# Antibody contacts with UPF0102 protein J421_3528

The target is UPF0102 protein J421_3528 from Gemmatimonadota.

Target sequence: MTDVRQGTGALGERVAARWLLRHGWTIVAHRFRSGHRDLDLVARRGADVAFVEVKARRGLGFGDPVEAVGWRKRRELVRSAWVWIDRCGRPGEAYRFDVIGVLLTRSGARIRHVEHAFDVPARC

Starting Fv, numbered sequentially along each chain: VH: EVQLVESGGGVVQPGRSLRLSCAASGFTLSTHYMHWVRQAPGKGPEWVAVISGGGGDTHSADSVKGRFTISRDNSFNTLYLQMNSLGPEDTAVYYCAREHRGRRGGIARFYFPFWGQGTLVTVSS VL: QSVLTQPPSVSGAPGQRVTISCTGSSSNIGDGYIVHWYQQLPGRAPKLLIFDNNKRPSGVPDRFSGSKSGTSASLAITGLQTEDEAYYYCQSFDIDTLTLVFGGGTKVTVL

Backbone model:
């Protein structure tokens, strides 16, 4: 018996990826691993690269409002982002963290895209 | 011209509260990360707190976490620091500072080209 | 104690070169995070002197320069002048605490 709720995070990520594609982004990584840390989505549009944290819920609200990424999680995301940049980044690209809230309902999904949720701390 | 003017400092007894204000002019406060930085007499600066341009994202130093709250009011282009449960260790000049925001989005440099002149908070019995 | 370590004081005669060290750890400077420097005159707020390790804001003379290597950064003042007598602070970012961190300051004395 397949439990649809086991896939809430994965379904949310697929919904967010489709939203990004429809808005001109290319998905260049899904669950990019850096040690035991993952970036949910990495998306590119021209010279812009977004590291996207996906927050998916079923039923009622997003955790109202779509909440900022907690500071402990940001430490992990920043480290993973720099690993991705070091391996895959191109000269002249601009980097950002975005949050996509996905509310999964019986009739579909509601999306809130928070652009530039926080910045990547500069190195080198 | 960018200006930051702090106010609300003074002498207070331990355990009391104080609210600092930082009036911003020459730019729209909501477009910048704003910080409070304090400096105890004879010591180096100590970062206290940051607030995002939208106001929904804040972070503070462990030494003040749970006691100090950074906030802002778009209607008055003003930054605030609510300081509760003050102790002698909180005695310092408190500065508001605007974080640099370069034309390259998404990479934070975390430096401060603009500081206010500070407001003194003295906690003594 | 300050997260970044600076000597309490350095001194030099006018025209000489002085350097100020700033030593961090593997969670800040040692992890590649950039370093900025501030000059503070008595009774004044800090003023940005060097940003992005080695860049000068408009109006800062080229006798001020910065560098970074390993876990440390250095500010150099060449052609030391009497108006350079001030406190100097380094600043970086610490990934473990997600905070901005400063040095304790170095007083430059012009003899």
């Amino acid at each position: 018996m397949t439990d649809v709720r086991q896939g809430t995070g994965a379904l949310g990520e697929r919904v967010a990826a489709r939203w990004l594609l429809r808005h001109g982004w290319t998905i260049v990584a899904h669950r990019f691993r850096s040690g035991h840390r993952d970036l949910d989505l990495v998306a590119r549009r021209g010279a812009d690269v977004a590291f996207v944290e996906v927050k998916a819920r079923r039923g009622l609200g997003f955790g109202d409002p779509v909440e900022a990424v907690g500071w402990r999680k940001r430490r992990e995301l920043v480290r993973s982002a720099w690993v991705w940049i070091d391996r895959c980044g191109r000269p002249g690209e601009a980097y950002r963290f975005d949050v996509i809230g996905v509310l999964l309902t019986r009739s579909g999904a509601r999306i809130r895209h928070v652009e530039h949720a926080f910045d990547v701390p500069a190195r080198c | 011209e960018v200006q930051l003017v702090e106010s609300g400092g003074g002498v207070v007894q331990p355990g009391r509260s104080l609210r600092l204000s930082c009036a911003a002019s020459g730019f729209t406060l909501s477009t910048h990360y704003m910080h409070w930085v304090r400096q105890a007499p004879g010591k180096g600066p100590e970062w206290v707190a940051v607030i995002s341009g939208g106001g929904g994202d804040t972070h503070s130093a462990d030494s003040v976490k749970g006691r100090f709250t950074i906030s802002r009011d778009n209607s008055f282009n003003t930054l605030y620091l609510q300081m509760n449960s003050l102790g002698p260790e909180d005695t310092a000049v408190y500065y508001c500072a605007r974080e640099h925001r370069g034309r390259r989005g998404g990479i934070a440099r975390f430096y401060f080209p603009f500081w206010g002149q500070g407001t003194l908070v003295t906690v003594s019995s | 104690q300050s997260v970044l370590t600076q000597p309490p004081s350095v001194s030099g005669a006018p025209g000489q070169r002085v350097t100020i060290s700033c030593t961090g750890s593997s969670s800040n400077i040692g992890d590649g995070y950039i370093v900025h420097w501030y000059q503070q005159l008595p009774g004044r707020a800090p003023k940005l002197l060097i940003f992005d390790n080695n860049k000068r804001p408009s109006g800062v003379p080229d006798r001020f320069s910065g560098s970074k290597s390993g876990t440390s950064a250095s500010l150099a003042i060449t052609g030391l002048q009497t108006e350079d007598e001030a406190y100097y602070y380094c600043q970086s970012f610490d990934i473990d605490t997600l905070t901005l961190v400063f040095g304790g300051g170095t007083k430059v004395t012009v003899l």

All structures and binding effects described here are computed predictions, not measurements.

## The tip of CDR-H3

The first mutant, VH G105S/G106L, ranks far worse than the starting design. In the starting complex, G105 grazes target A94 and Y95, while G106 hydrogen-bonds to target V120, backbone to backbone. The mutant cannot be placed on the target with confidence. Glycine permits tight turns and close approaches, which side chains here may prevent.

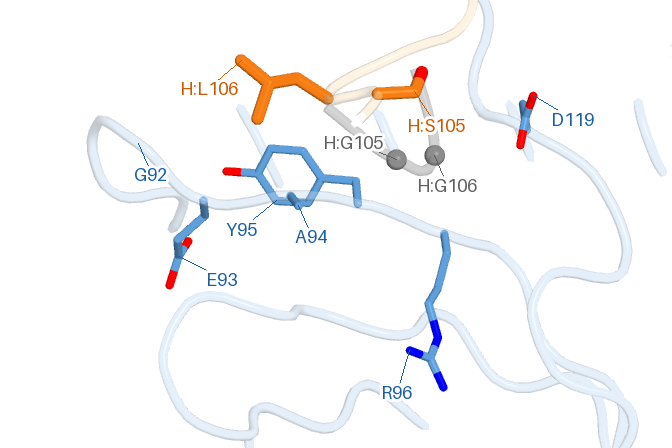
VH G105S/G106L is laid onto the earlier pose near target A94, Y95 and D119, with old side chains gray, new ones orange and target residues blue. Here and below, any dashes link polar atoms that lie close in one sampled model; the discussion ignores those that don't recur across predictions.

With VH R101Q/G106H, predicted affinity falls. R101 starts in a salt bridge with target D119, which neutral glutamine cannot form, and histidine adds bulk where G106 meets the target backbone. The pose is again uncertain, and either swap could be responsible. The starting design remains the running best.

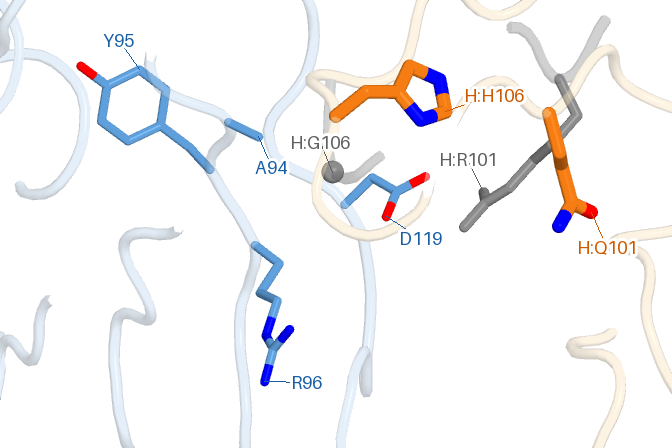
VH R101Q/G106H is shown with target A94, Y95, R96 and D119.

## The helical face and the neighbouring loop

VL L98F/T99S, in CDR-L3, comes out ahead in the prediction. L98 rests against target W71 and R75, and F98 extends that contact to R74 and V78. An aromatic ring plausibly suits this helical surface of tryptophan, valine and long arginine side chains. Neither residue at VL 99 touches the target consistently, so F98 is the likelier cause, though it is not tested alone. Both swaps enter the running best.

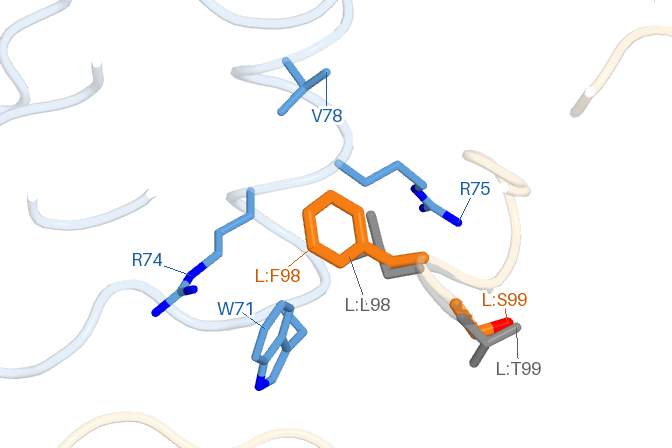
VL L98F/T99S is shown with target W71, R74, R75 and V78.

The predicted effect of VH T58V with VL I95V is negative. VH 58, in CDR-H2, has no stable contact before or after. VL V95 meets the same target residues as isoleucine, R75, V78 and R79, but with one carbon fewer it may fit less snugly. Elsewhere, VH G105 gains a backbone hydrogen bond to target Y95 and VH I107 reaches target W82, so the contacts do not clearly explain the decline.

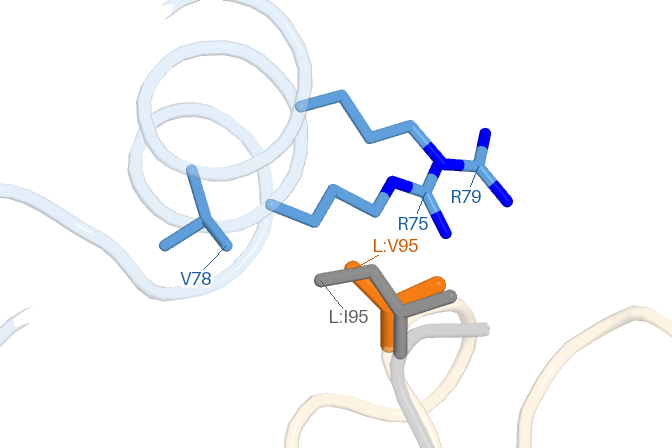
VL I95V is shown against target R75, V78 and R79.

VH G106S/A108R ranks worse than the running best. Serine loses the backbone hydrogen bond from G106 to target V120 and only skims A94, Y95 and D119. R108 keeps alanine's packing against target D119 and its backbone bonds to V120 and A122, but forms no salt bridge. New contacts from VH G105, I107 and R109 do not compensate. Even a small side chain at VH 106 may disturb the backbone pairing.

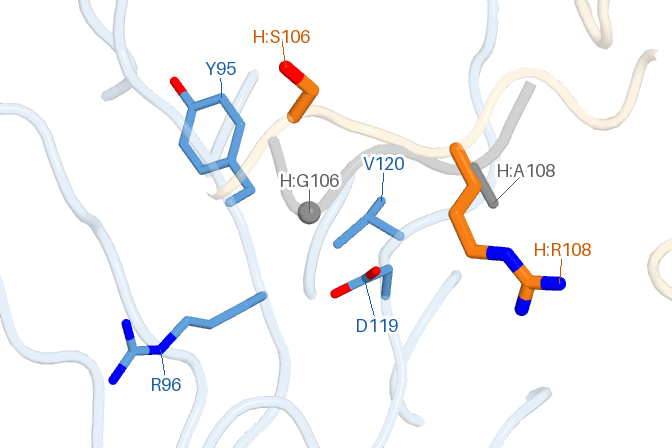
VH G106S/A108R is shown with target Y95, D119 and V120.

Predicted affinity falls for VH D57E with VL F98M. The longer E57 preserves the salt bridge to target R74 and adds packing against it. M98 still touches target R74 and R75 but gives up W71 and V78. This supports the inference that a broad ring covers the helix better than a flexible aliphatic chain, although the VH swap may contribute.

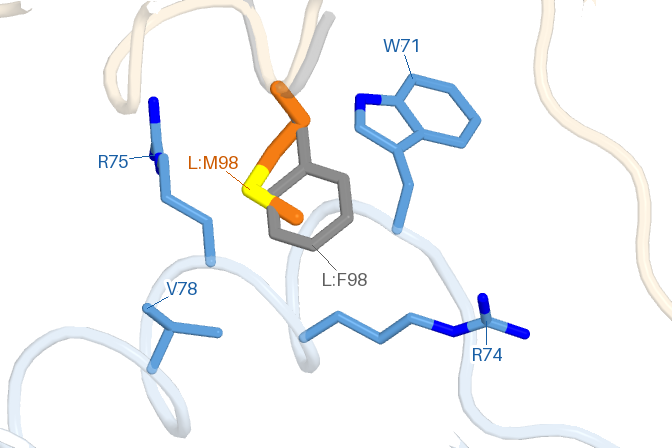
VL F98M is shown beside target W71, R74, R75 and V78.

For VH E99Q/F110Y, in CDR-H3, predicted affinity rises. Y110 lies against target P121 just as phenylalanine does, and neither E99 nor Q99 holds a steady contact, so the contacts leave the gain unexplained. In the starting design, however, E99 sits close to target D119, and removing its negative charge may ease repulsion. The pair is carried forward into the running best.

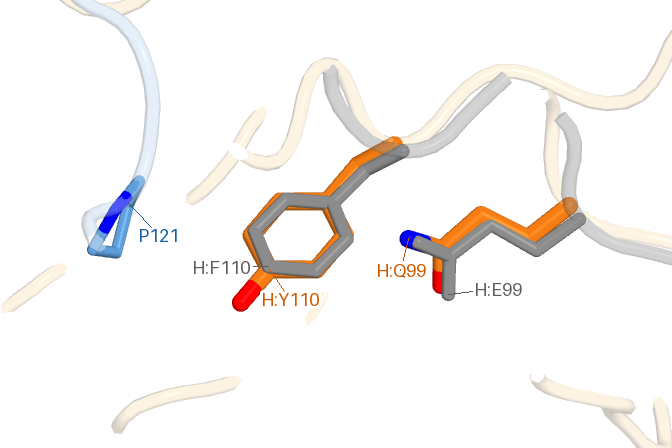
VH E99Q/F110Y is shown with target P121.

## CDR-L1, CDR-H3 and the target's C-terminal tail

VH R104T with VL D31M comes out far behind in the prediction. R104 only brushes target A94, while D31 in CDR-L1 has a backbone-mediated hydrogen bond with target R123. The mutant has no reliable pose. It trades two charged residues for uncharged ones, possibly altering loop shape or electrostatics, but the contacts do not identify the costly swap.

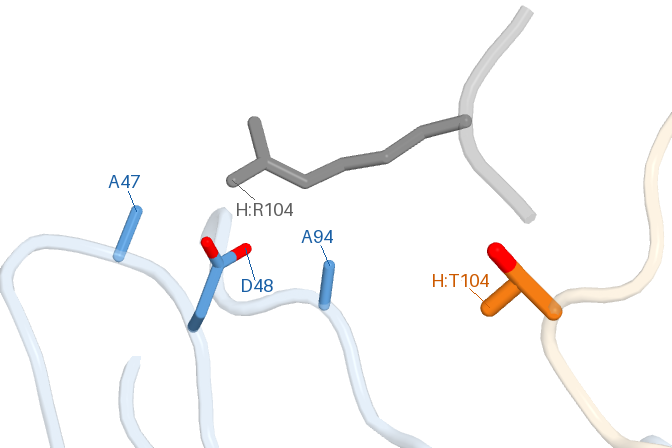
VH R104T is laid onto the earlier pose near target A47, D48 and A94.

The predicted effect of VH G105F with VL Y33Q is strongly negative. In the running best, G105 lightly touches target Y95 and H116, and VL Y33 lies across target P121, A122 and R123. No trustworthy complex emerges for the mutant. Phenylalanine may crowd the CDR-H3 turn, while glutamine lacks a flat face to set against the proline.

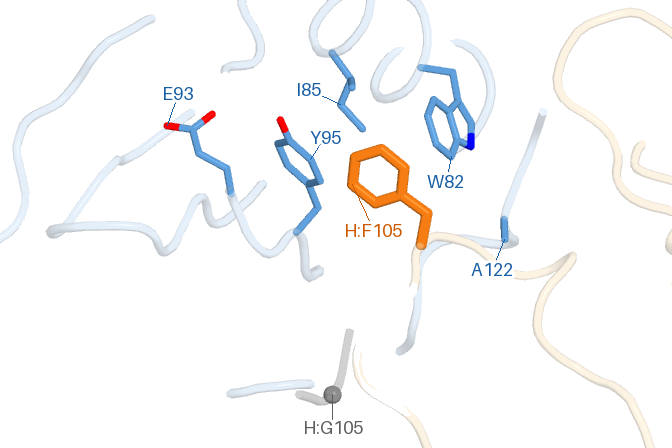
VH G105F is laid onto the earlier pose among target W82, I85, E93, Y95 and A122.

VL Y33F/I34M also ranks far worse, with an uncertain pose. Before the swaps, these neighbours together cover the target's tail from P121 to C124. Phenylalanine keeps the ring but drops the hydroxyl, and methionine replaces a branched side chain with a flexible one. Either feature could matter, so preserving hydrophobic character alone appears insufficient here.

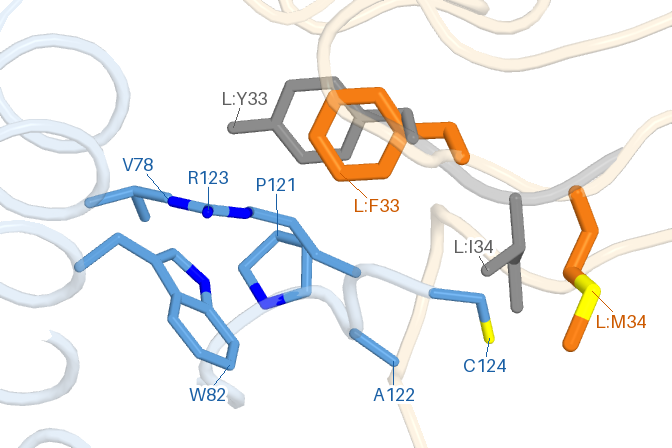
VL Y33F/I34M is shown with target W82, P121, A122, R123 and C124.

## Around target D119 and V120

Predicted affinity falls sharply with VH Y33R/R109W. VH Y33, in CDR-H1, makes only glancing contact with target D119, whereas R33 packs against it and forms a salt bridge. W109 contacts target A122, as R109 does. These contacts do not account for the loss. Perhaps one of the original side chains supports the antibody's own loops; in any case, a new salt bridge does not guarantee a better design.

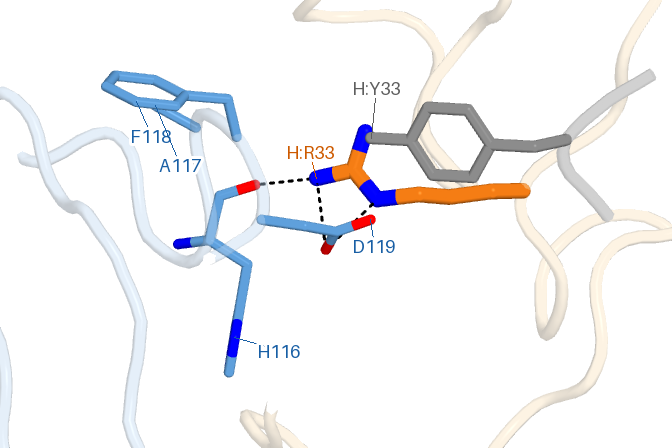
VH Y33R is shown beside target H116, A117, F118 and D119.

VH Y33N/A108D lands far behind the running best in the prediction, and its placement is unresolved. A108 normally touches target D119 while its backbone pairs with V120 and A122. Aspartate there would put like charges together, a plausible source of repulsion. This mutant also removes the VH Y33 ring, as the previous one does, which is another possible cause.

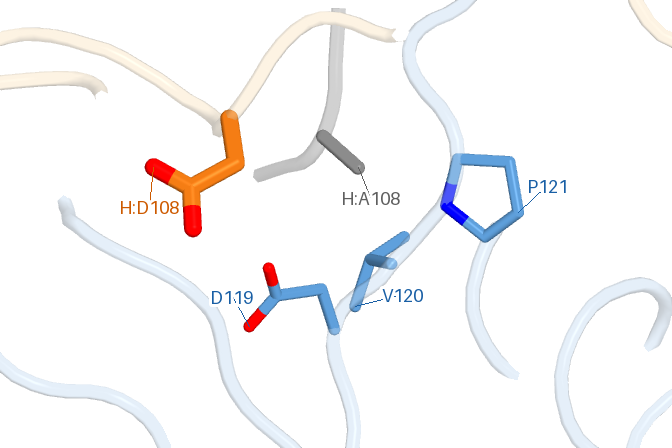
VH A108D is laid onto the earlier pose beside target D119, V120 and P121.

For VH I107R with VL F93V, the predicted effect is large and negative. I107 nestles against target Y95, V120 and A122, and F93 in CDR-L3 meets target P121. The mutant yields no dependable pose. Arginine would bring charge into a largely nonpolar patch, and valine may be too short to reach the proline.

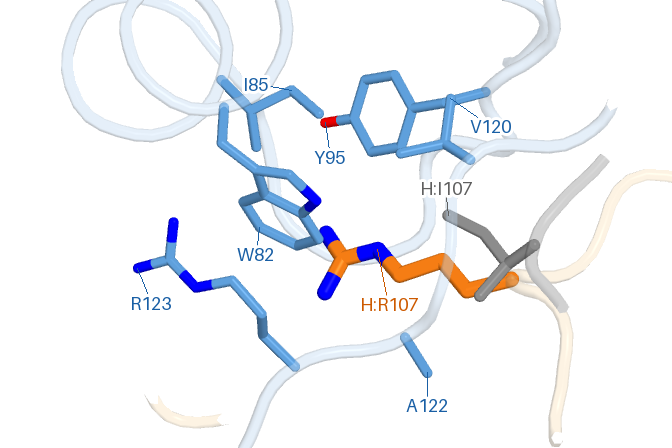
VH I107R is shown among target W82, Y95, V120 and A122.

VH I107H with VL D31N ranks far worse. H107 retains contact with target Y95, V120 and A122 and adds W82, while N31 keeps the backbone-mediated bond to target R123. However, VH G106 loses its hydrogen bond to target V120, and VL F98 loses contact with target W71. A polar ring at VH 107 may fit poorly and shift the interface, though the lost charge at VL 31 could also matter.

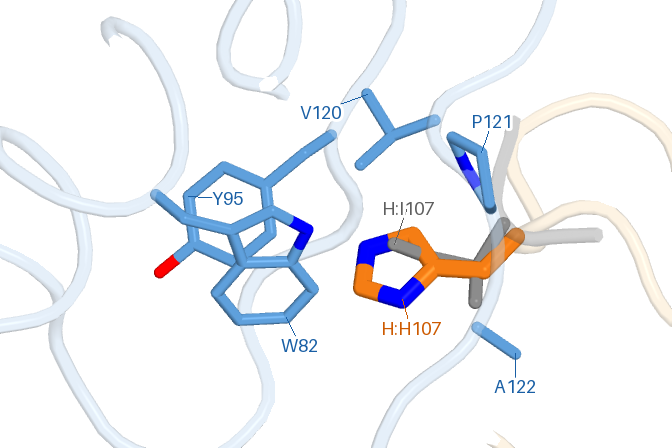
VH I107H is shown among target W82, Y95, V120, P121 and A122.

## The interface as a whole

The best design overall combines VH E99Q/F110Y with VL L98F/T99S. It ranks far better than the start in the prediction, and its modelled interface is moderately confident.

Final sequence: VH: EVQLVESGGGVVQPGRSLRLSCAASGFTLSTHYMHWVRQAPGKGPEWVAVISGGGGDTHSADSVKGRFTISRDNSFNTLYLQMNSLGPEDTAVYYCARQHRGRRGGIARYYFPFWGQGTLVTVSS VL: QSVLTQPPSVSGAPGQRVTISCTGSSSNIGDGYIVHWYQQLPGRAPKLLIFDNNKRPSGVPDRFSGSKSGTSASLAITGLQTEDEAYYYCQSFDIDTFSLVFGGGTKVTVL

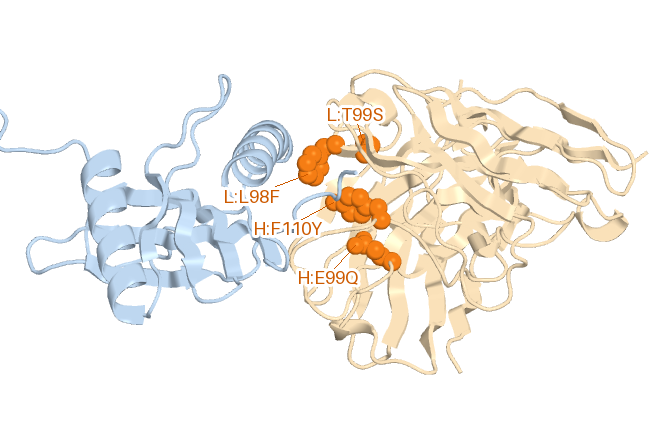
The final complex is shown with the target pale blue, the binder pale orange and side chains that differ from the start as orange spheres.

Because the swaps come in pairs, preferences at single positions remain inferences. On the target's helix, the predictions favor an aromatic ring at VL 98 spanning W71 to V78, with isoleucine at VL 95 beside it. Acidic VH D57 and VL D96 pair with target R74 and R79, and VH H59 rests on target W71.

Along the target's tail, the predictions favor backbone pairing through VH G106, VH A108 and VL G32, with nonpolar VH I107 against target Y95, V120 and A122. Target P121 is met by aromatic rings at VH 110, VL 33 and VL 93, and branched VL I34 covers the last residues. Neutral glutamine at VH 99 accompanies a predicted gain.

The predictions argue against side chains at VH 105 and 106, polar or charged residues at VH 107, added negative charge near target D119, and replacing VH Y33 or the CDR-L1 residues D31, Y33 and I34.